Substitutions in a minibinder directed at a Sel1 repeat family protein

The target was a Sel1 repeat family protein, with the sequence: MADPQYQNQKAYEYGKALGLCGKGQAALVHGNYKEAFDAFEEAMKLENAEAMFFIGVCCELGMGVNVNHELAKECYSLGSQYGSINAKQAIERINQNGFWPATDQTRQNFRNALKMQIEIQGNAAMMNRNFNNSNQSNSTKDYGACPNCHGTGRCTMCAGRGEWKDNNGIYHDCSICHGGGQCPSCHGSGKLR

The starting minibinder had the sequence: MSEAEFRRVLRLIRVTLSLMEARDPQAEGFEEYVREAVERYARDPDLVRRILRIFEEHRPDFP

Structure prediction before any mutation:
């Protein structure tokens, strides 16, 4: 049996890394490259595989760091070793087709694809959360519960609705979850801290 | 710790240091990262010794 304090630390770090990777993705979608890179780097230090993939992309496309193809390959390879399918596919792409050109158009195309992926992942996580939570304990606090959503996995800005109605009756997508309804810190998992 | 986990952690440390240097060769935070890594992996003394060796090897020399 593992030491309870060690298990609490690992759960905390896992949830923190998920939140940091999500923060990086949101920043990247908005073109805040330095903020994105900083968040991904902190998540990578906590062994988050997808953050390693995103840092690889930042190095490949010059997002918050100068273009560095060798470092991009190193980050992709590390991410693949930690289980990132995206990183593995990036290595395969580079071997077959070479590096993406580091242009404004390529960076925008990636940000658009990422925005779409976040919306898909948010919907899937919301469905999985609702389905899987039907058998979950109703305890108010758990080790690693996300401090932003308090374990619910729902976006606190829109309360999971994904949209809001202005004073003129016009509906708008939630600017935080982009219509997905999931907590941006835990990406719908409800686990952080 | 398994040999595979041991190797992955060492690789993570090396790549992270390369990344910090690529962003800023005069990088602040090298010492803080050393401390964080030692604390994070303190349960495995052999790993800590290897991590510290990596940091010694990676420490920037300035003219």
């Amino acid at each position: 049996m593992a030491d309870p304090q060690y298990q609490n630390q690992k759960a905390y770090e896992y949830g923190k890394a998920l939140g940091l990777c999500g923060k990086g993705q949101a920043a990247l979608v908005h073109g805040n490259y330095k903020e994105a890179f900083d968040a991904f780097e902190e998540a990578m230090k906590l062994e988050n595989a997808e953050a390693m993939f995103f840092i690889g992309v930042c190095c490949e496309l010059g997002m918050g760091v100068n273009v560095n193809h060798e470092l991009a390959k190193e980050c992709y390879s590390l991410g693949s070793q930690y289980g990132s399918i995206n990183a593995k596919q990036a290595i395969e792409r580079i071997n077959q087709n070479g590096f993406w050109p580091a242009t404004d158009q390529t960076r925008q195309n990636f940000r658009n694809a990422l925005k779409m992926q976040i919306e898909i992942q948010g919907n899937a996580a919301m469905m999985n959360r609702n389905f899987n939570n039907s058998n979950q304990s109703n305890s108010t606090k758990d080790y690693g519960a996300c401090p932003n959503c308090h374990g619910t996995g729902r976006c606190t800005m829109c309360a999971g609705r994904g949209e809001w109605k202005d004073n003129n009756g016009i509906y708008h997508d939630c600017s935080i979850c982009h219509g997905g309804g999931q907590c941006p810190s835990c990406h719908g998992s409800g686990k952080l801290r | 710790m398994s040999e595979a986990e041991f190797r992955r952690v060492l690789r993570l440390i090396r790549v992270t240091l390369s990344l910090m240097e690529a962003r800023d060769p005069q990088a602040e935070g090298f010492e803080e990262y050393v401390r964080e890594a030692v604390e994070r992996y303190a349960r495995d003394p052999d790993l800590v010794r290897r991590i510290l060796r990596i940091f010694e090897e990676h420490r920037p020399d300035f003219p």

Nothing was measured in the laboratory, and every structure and outcome described here is a computational prediction.

In the first round, predicted affinity for the A4P/E36F variant rose above that of the starting design. Glu36, on the binder's second helix, had made no lasting contact with the target, whereas Phe36 lay against target Lys45 and Leu46. An aromatic ring can cover both a leucine and the hydrocarbon stem of a lysine, which may explain the gain. Binder Arg40 also acquired packing and a salt bridge with target Glu47. Position 4, on the first helix, stayed out of the interface, although a contribution from the proline could not be excluded. This variant became the reference, the best design so far and the basis for further substitutions.

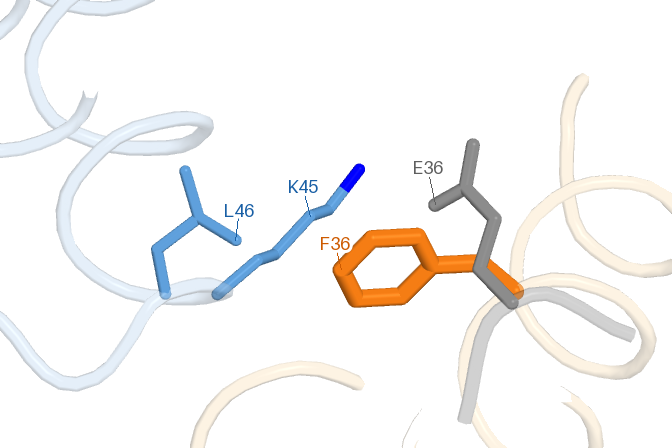
E36F beside target Lys45 and Leu46, with the old side chain in gray, the new one in orange and target residues in blue. Dashes in these pictures mark polar contacts in a single prediction; the text follows the consensus of the predictions, so the two can differ.

With E21K/V34R in place in the second round, modelled binding strengthened. Neither position 21 on the binder's first helix nor position 34 on its second engaged the target steadily, before or after, so the contacts did not explain the improvement. Both substitutions were carried into the new reference.

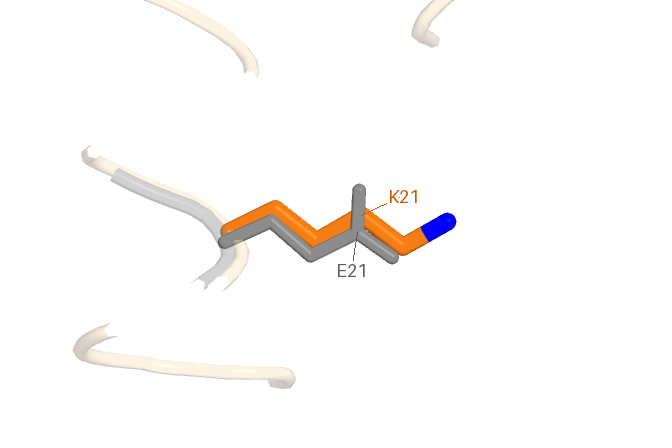
E21K, with no target residue near enough to be drawn.

When F36E/A37V was applied in the third round, predicted binding went down. The restored Glu36 only grazed target Lys45 and no longer covered Leu46, while binder Val37, like the alanine before it, had no regular partner. Binder Arg40 stopped packing against target Glu47, and a backbone hydrogen bond gained between binder Arg8 and target Tyr82 did not compensate. Loss of the ring was the likeliest cause, though the valine was not tested separately. The reference was kept.

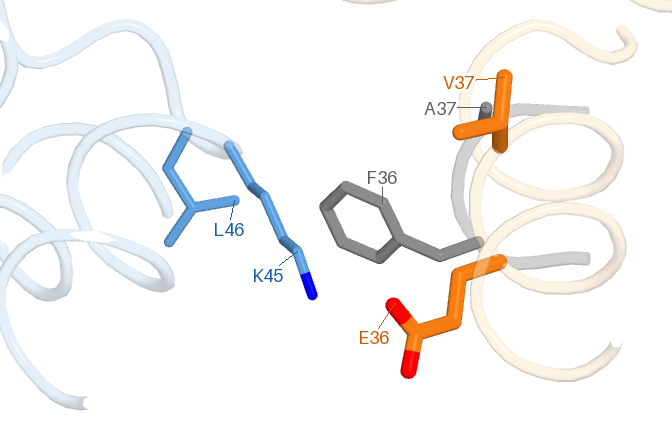
F36E and A37V with target Lys45 and Leu46.

The fourth round introduced R7K/K21R, and the binder's computed hold on the target was neither tighter nor looser. Both substitutions preserved a positive charge at first-helix positions that lay outside the interface, and neither was retained.

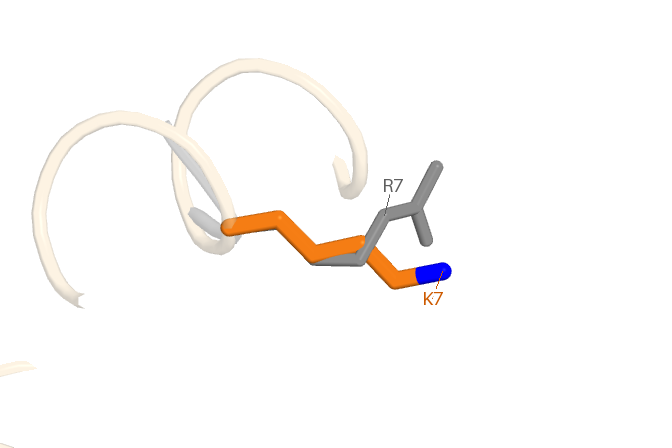
R7K, with no target residue within drawing distance.

Predicted affinity for the R8Q/R43I variant of the fifth round stayed about the same. On the first helix, Gln8 rested against target Gln81 and Tyr82 as the arginine had. In the loop after the second helix, Ile43 kept the contact with target Tyr6 but gave up the salt bridge to target Asp3. Packing therefore seemed to matter more than charge at these binder positions. The reference was unchanged.

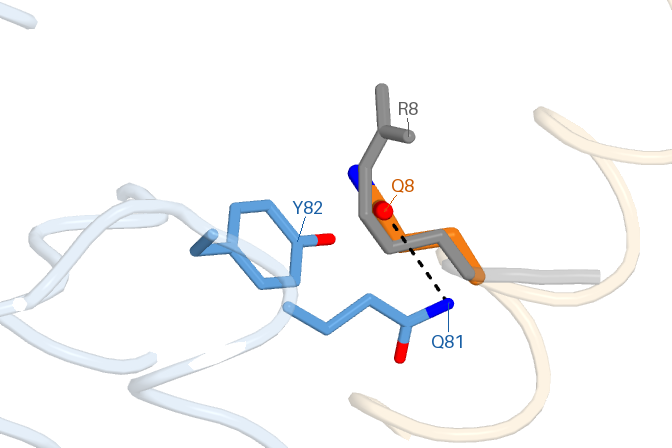
R8Q with target Gln81 and Tyr82.

With S18R/E28R in the sixth round, modelled binding stayed level. Ser18, on the first helix, had only brushed target Leu71, and the longer arginine packed against it, while binder position 28 on the second helix remained uninvolved. The added contact brought no evident benefit, and the pair was set aside.

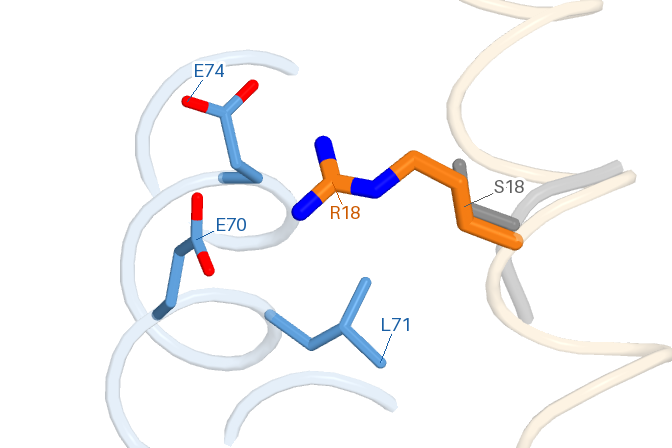
S18R with target Glu70, Leu71 and Glu74.

Applying L19I/A22S in the seventh round left expected binding flat. Leu19, on the first helix, occupied a hydrophobic patch formed by target Met44, Ile55, Leu71 and Cys75. Isoleucine kept these partners and also reached target Phe37, suggesting that the patch accepted either shape of aliphatic side chain. Binder residue 22 made only glancing contact with target Leu71, whether alanine or serine. Neither substitution was adopted.

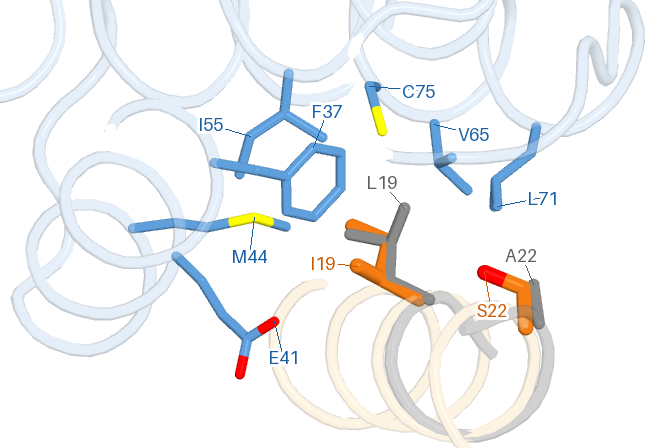
L19I and A22S among target Phe37, Glu41, Met44, Ile55, Val65, Leu71 and Cys75.

The change in the eighth round was Y33I/F36Y, and the predicted hold became far looser. On the second helix, Tyr33 had lain against target Lys45, a contact that Ile33 did not maintain. Binder Tyr36 still met that lysine and hydrogen-bonded to its backbone, but lost target Leu46. Packing also disappeared between binder Val15 and target Met44, and between binder Arg40 and target Glu47. The new hydrogen bond was apparently a poor exchange for nonpolar contact, although the damage could not be assigned to either substitution alone. Both were discarded.

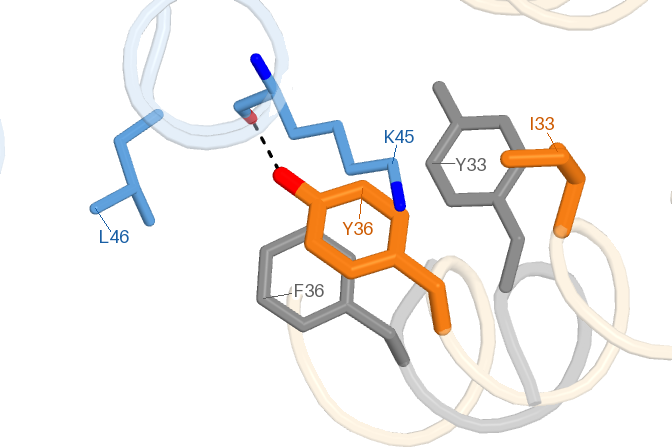
F36Y and Y33I with target Lys45 and Leu46.

In the ninth round, computed affinity for the V15I/F55L variant was essentially unchanged. Val15, on the first helix, had touched target Met44 and Leu78, whereas the larger isoleucine touched Glu74 and Leu78. Binder Leu19 gained target Phe37 as binder Arg23 lost target Val65, so packing seemed merely to be redistributed. Position 55, on the third helix, stayed clear of the target. The reference stood.

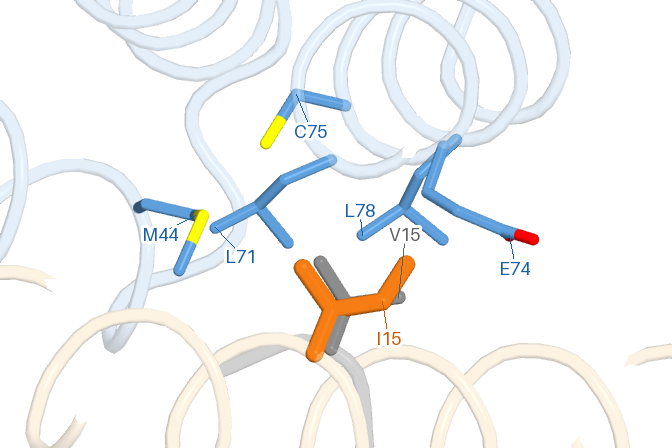
V15I with target Met44, Leu71, Glu74, Cys75 and Leu78.

With R11N/S18V in the tenth round, predicted binding held steady. Arg11, on the first helix, had formed a salt bridge with target Glu74, hydrogen-bonded to Ser77 and Gln81, and lain along Ser77 and Leu78. Asn11 kept only the bond to Gln81, while binder Val18 made fuller contact with target Leu71 than serine had. Either the arginine contributed less than its contacts implied, or the valine offset its loss. The variant was not carried forward.

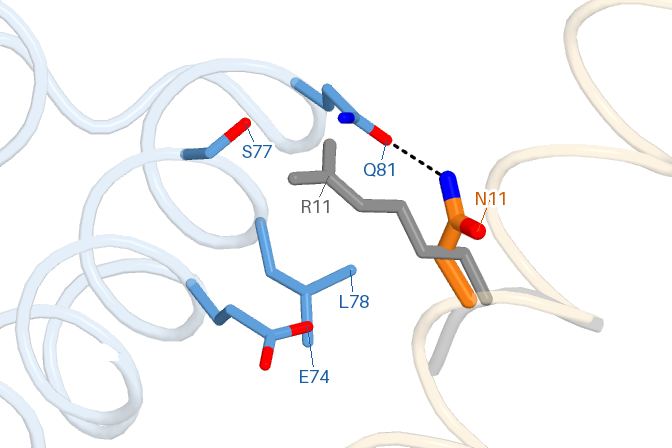
R11N with target Glu74, Ser77, Leu78 and Gln81.

When Y41D/R43M was applied in the eleventh round, modelled binding dropped sharply. In the reference, Tyr41 on the second helix hydrogen-bonded to target Glu47, and binder Arg43 paired with target Asp3 and leaned on Tyr6. The variant could not be placed reliably on the target, so its contacts were unknown. Since isoleucine had been tolerated at binder position 43, suspicion fell on Asp41, which would put a short, negative side chain near the target glutamate. The reference was retained.

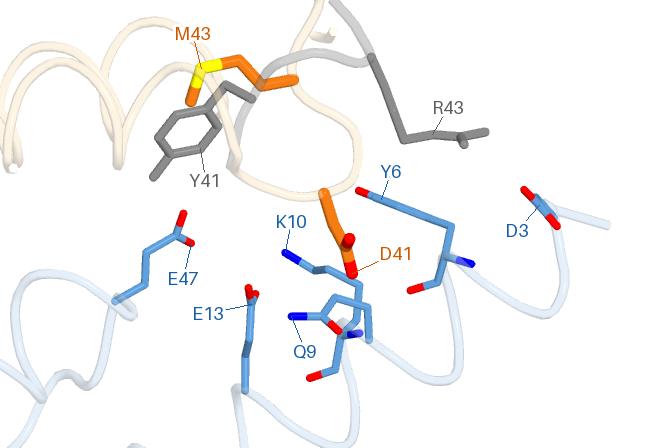
R43M and Y41D laid onto the reference pose, with target Asp3, Tyr6, Gln9, Lys10, Glu13 and Glu47.

The twelfth round brought R23T/Y41K, and the computed hold was much looser. Despite the nearby positive charge of target Lys34, Arg23 on the first helix had formed salt bridges with target Asp38 and Glu41, packed against Phe37 and Val65, and hydrogen-bonded to the backbone of Gly64. Threonine has neither the reach nor the charge to reproduce this. Binder Lys41 might in principle have paired with target Glu47, but no trustworthy arrangement of the complex emerged. Either substitution could have been responsible, and both were dropped.

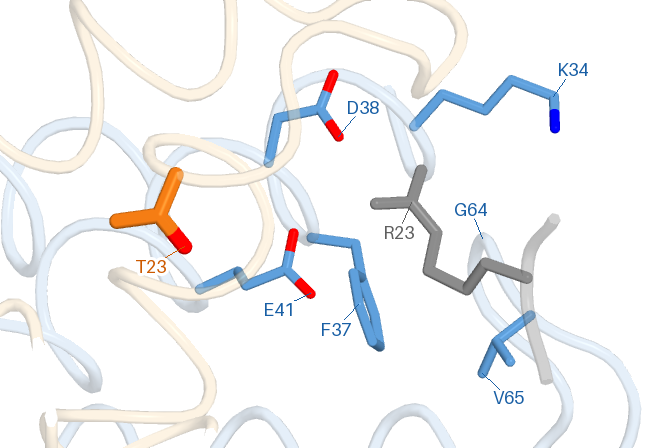
R23T laid onto the reference pose, with target Lys34, Phe37, Asp38, Glu41, Gly64 and Val65.

Predicted affinity for the V15N/Y41E variant fell steeply in the thirteenth round, and the binder's placement was again uncertain. In the reference geometry, Asn15 would bring a polar amide against target Met44 and Leu78, and binder Glu41 would face the like charge of target Glu47. Every variant lacking Tyr41 had thus fared very poorly, which pointed to a role for the tyrosine, although each carried a second substitution. The reference remained in place.

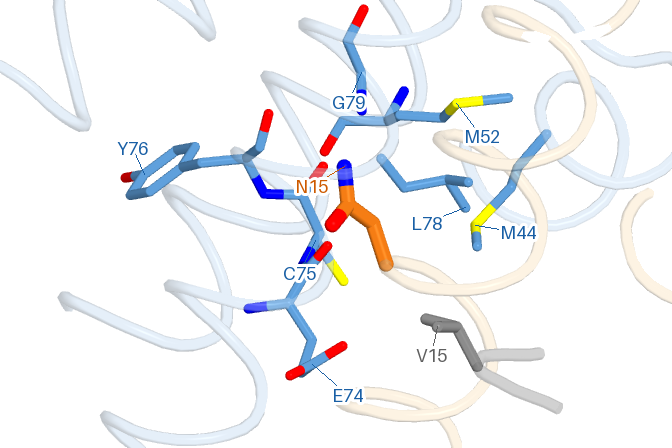
V15N laid onto the reference pose, with target Met44, Met52, Glu74, Cys75, Tyr76, Leu78 and Gly79.

With L12N/R23E in the fourteenth round, expected binding fell. Leu12, on the first helix, had packed against target Met44 and Leu78; asparagine instead hydrogen-bonded to the Met44 backbone and touched Leu78 and Tyr82. Binder Glu23 formed a salt bridge with target Lys34 but sat close to Asp38 and Glu41, the acidic partners of the former arginine. Elsewhere, binder Arg40 lost its packing against target Leu46 and Glu47, while binder Arg8 gained a backbone hydrogen bond to target Tyr82 and binder Leu19 reached target Phe37. Charge repulsion and poorer hydrophobic contact plausibly outweighed the gains, and the pair was not kept.

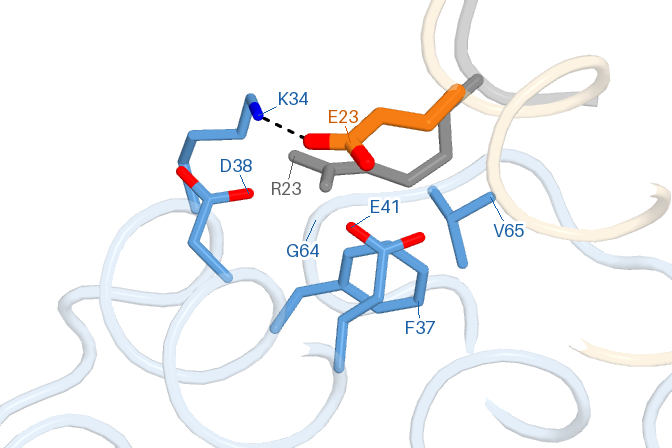
R23E with target Lys34, Phe37, Asp38, Glu41, Gly64 and Val65.

Applying F36A/R40N to the second helix in the fifteenth round lowered predicted binding. Ala36 did not reach target Lys45 or Leu46. Binder Arg40, though near the positive target Lys10, had formed salt bridges with Glu13 and Glu47 and lain against Leu46 and Glu47, whereas the shorter, neutral asparagine only skimmed Glu13 and Lys45. Aromatic packing and charge pairing were removed together, so their shares of the loss could not be separated. The reference was kept.

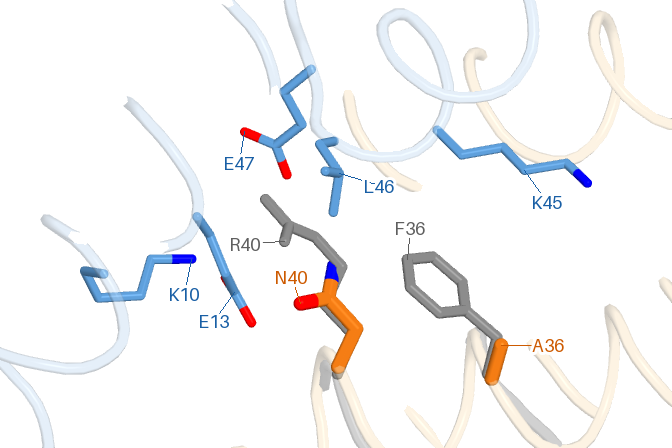
R40N and F36A with target Lys10, Glu13, Lys45, Leu46 and Glu47.

The change in the sixteenth round was Q26D/E39R, and the modelled hold became tighter. Binder position 26, in the loop between the first and second helices, and position 39, on the second helix, had no persistent target contact in either form. The contacts therefore gave no explanation, and an effect on the binder's own fold was only a possibility. This variant became the reference.

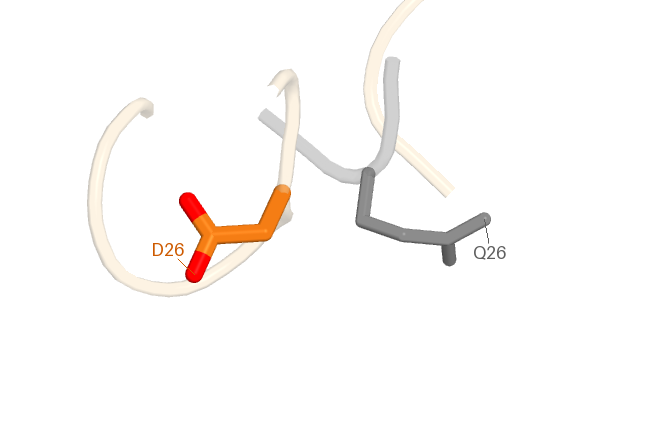
Q26D, with no target residue close enough to appear.

The best design overall combined A4P/E21K/Q26D/V34R/E36F/E39R. Its interface was modelled with confidence, and it was predicted to bind far better than the starting design.

Its sequence was: MSEPEFRRVLRLIRVTLSLMKARDPDAEGFEEYRRFAVRRYARDPDLVRRILRIFEEHRPDFP

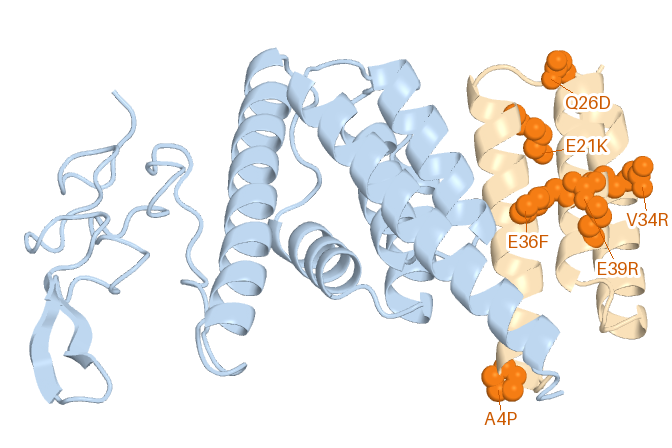
The whole final complex, with the target in pale blue, the binder in pale orange and the side chains that differ from the start as orange spheres.

Taken together, the predictions favored a first helix that presented aliphatic side chains at positions 12, 15 and 19 to the target surface around Met44, Ile55, Leu71, Cys75 and Leu78. Isoleucine was tolerated at binder positions 15 and 19, whereas variants with asparagine at 12 or 15 lost ground. Binder position 23 appeared to need a long, positive side chain directed at target Asp38, with arginine preferred to threonine or glutamate. Binder positions 8, 11, 18 and 43 were more permissive.

On the second helix, the predictions favored Tyr33 against target Lys45, Phe36 over target Lys45 and Leu46, Arg40 paired with target Glu13 and Glu47, and Tyr41 hydrogen-bonded to target Glu47. They also supported keeping the accepted substitutions outside the interface. Because substitutions always came in pairs, each preference remained an inference, but the changes to avoid appeared to be removing those aromatic rings, shortening binder Arg23 or Arg40, placing polar groups on the hydrophobic patch, and bringing acidic side chains up to target Asp38, Glu41 or Glu47.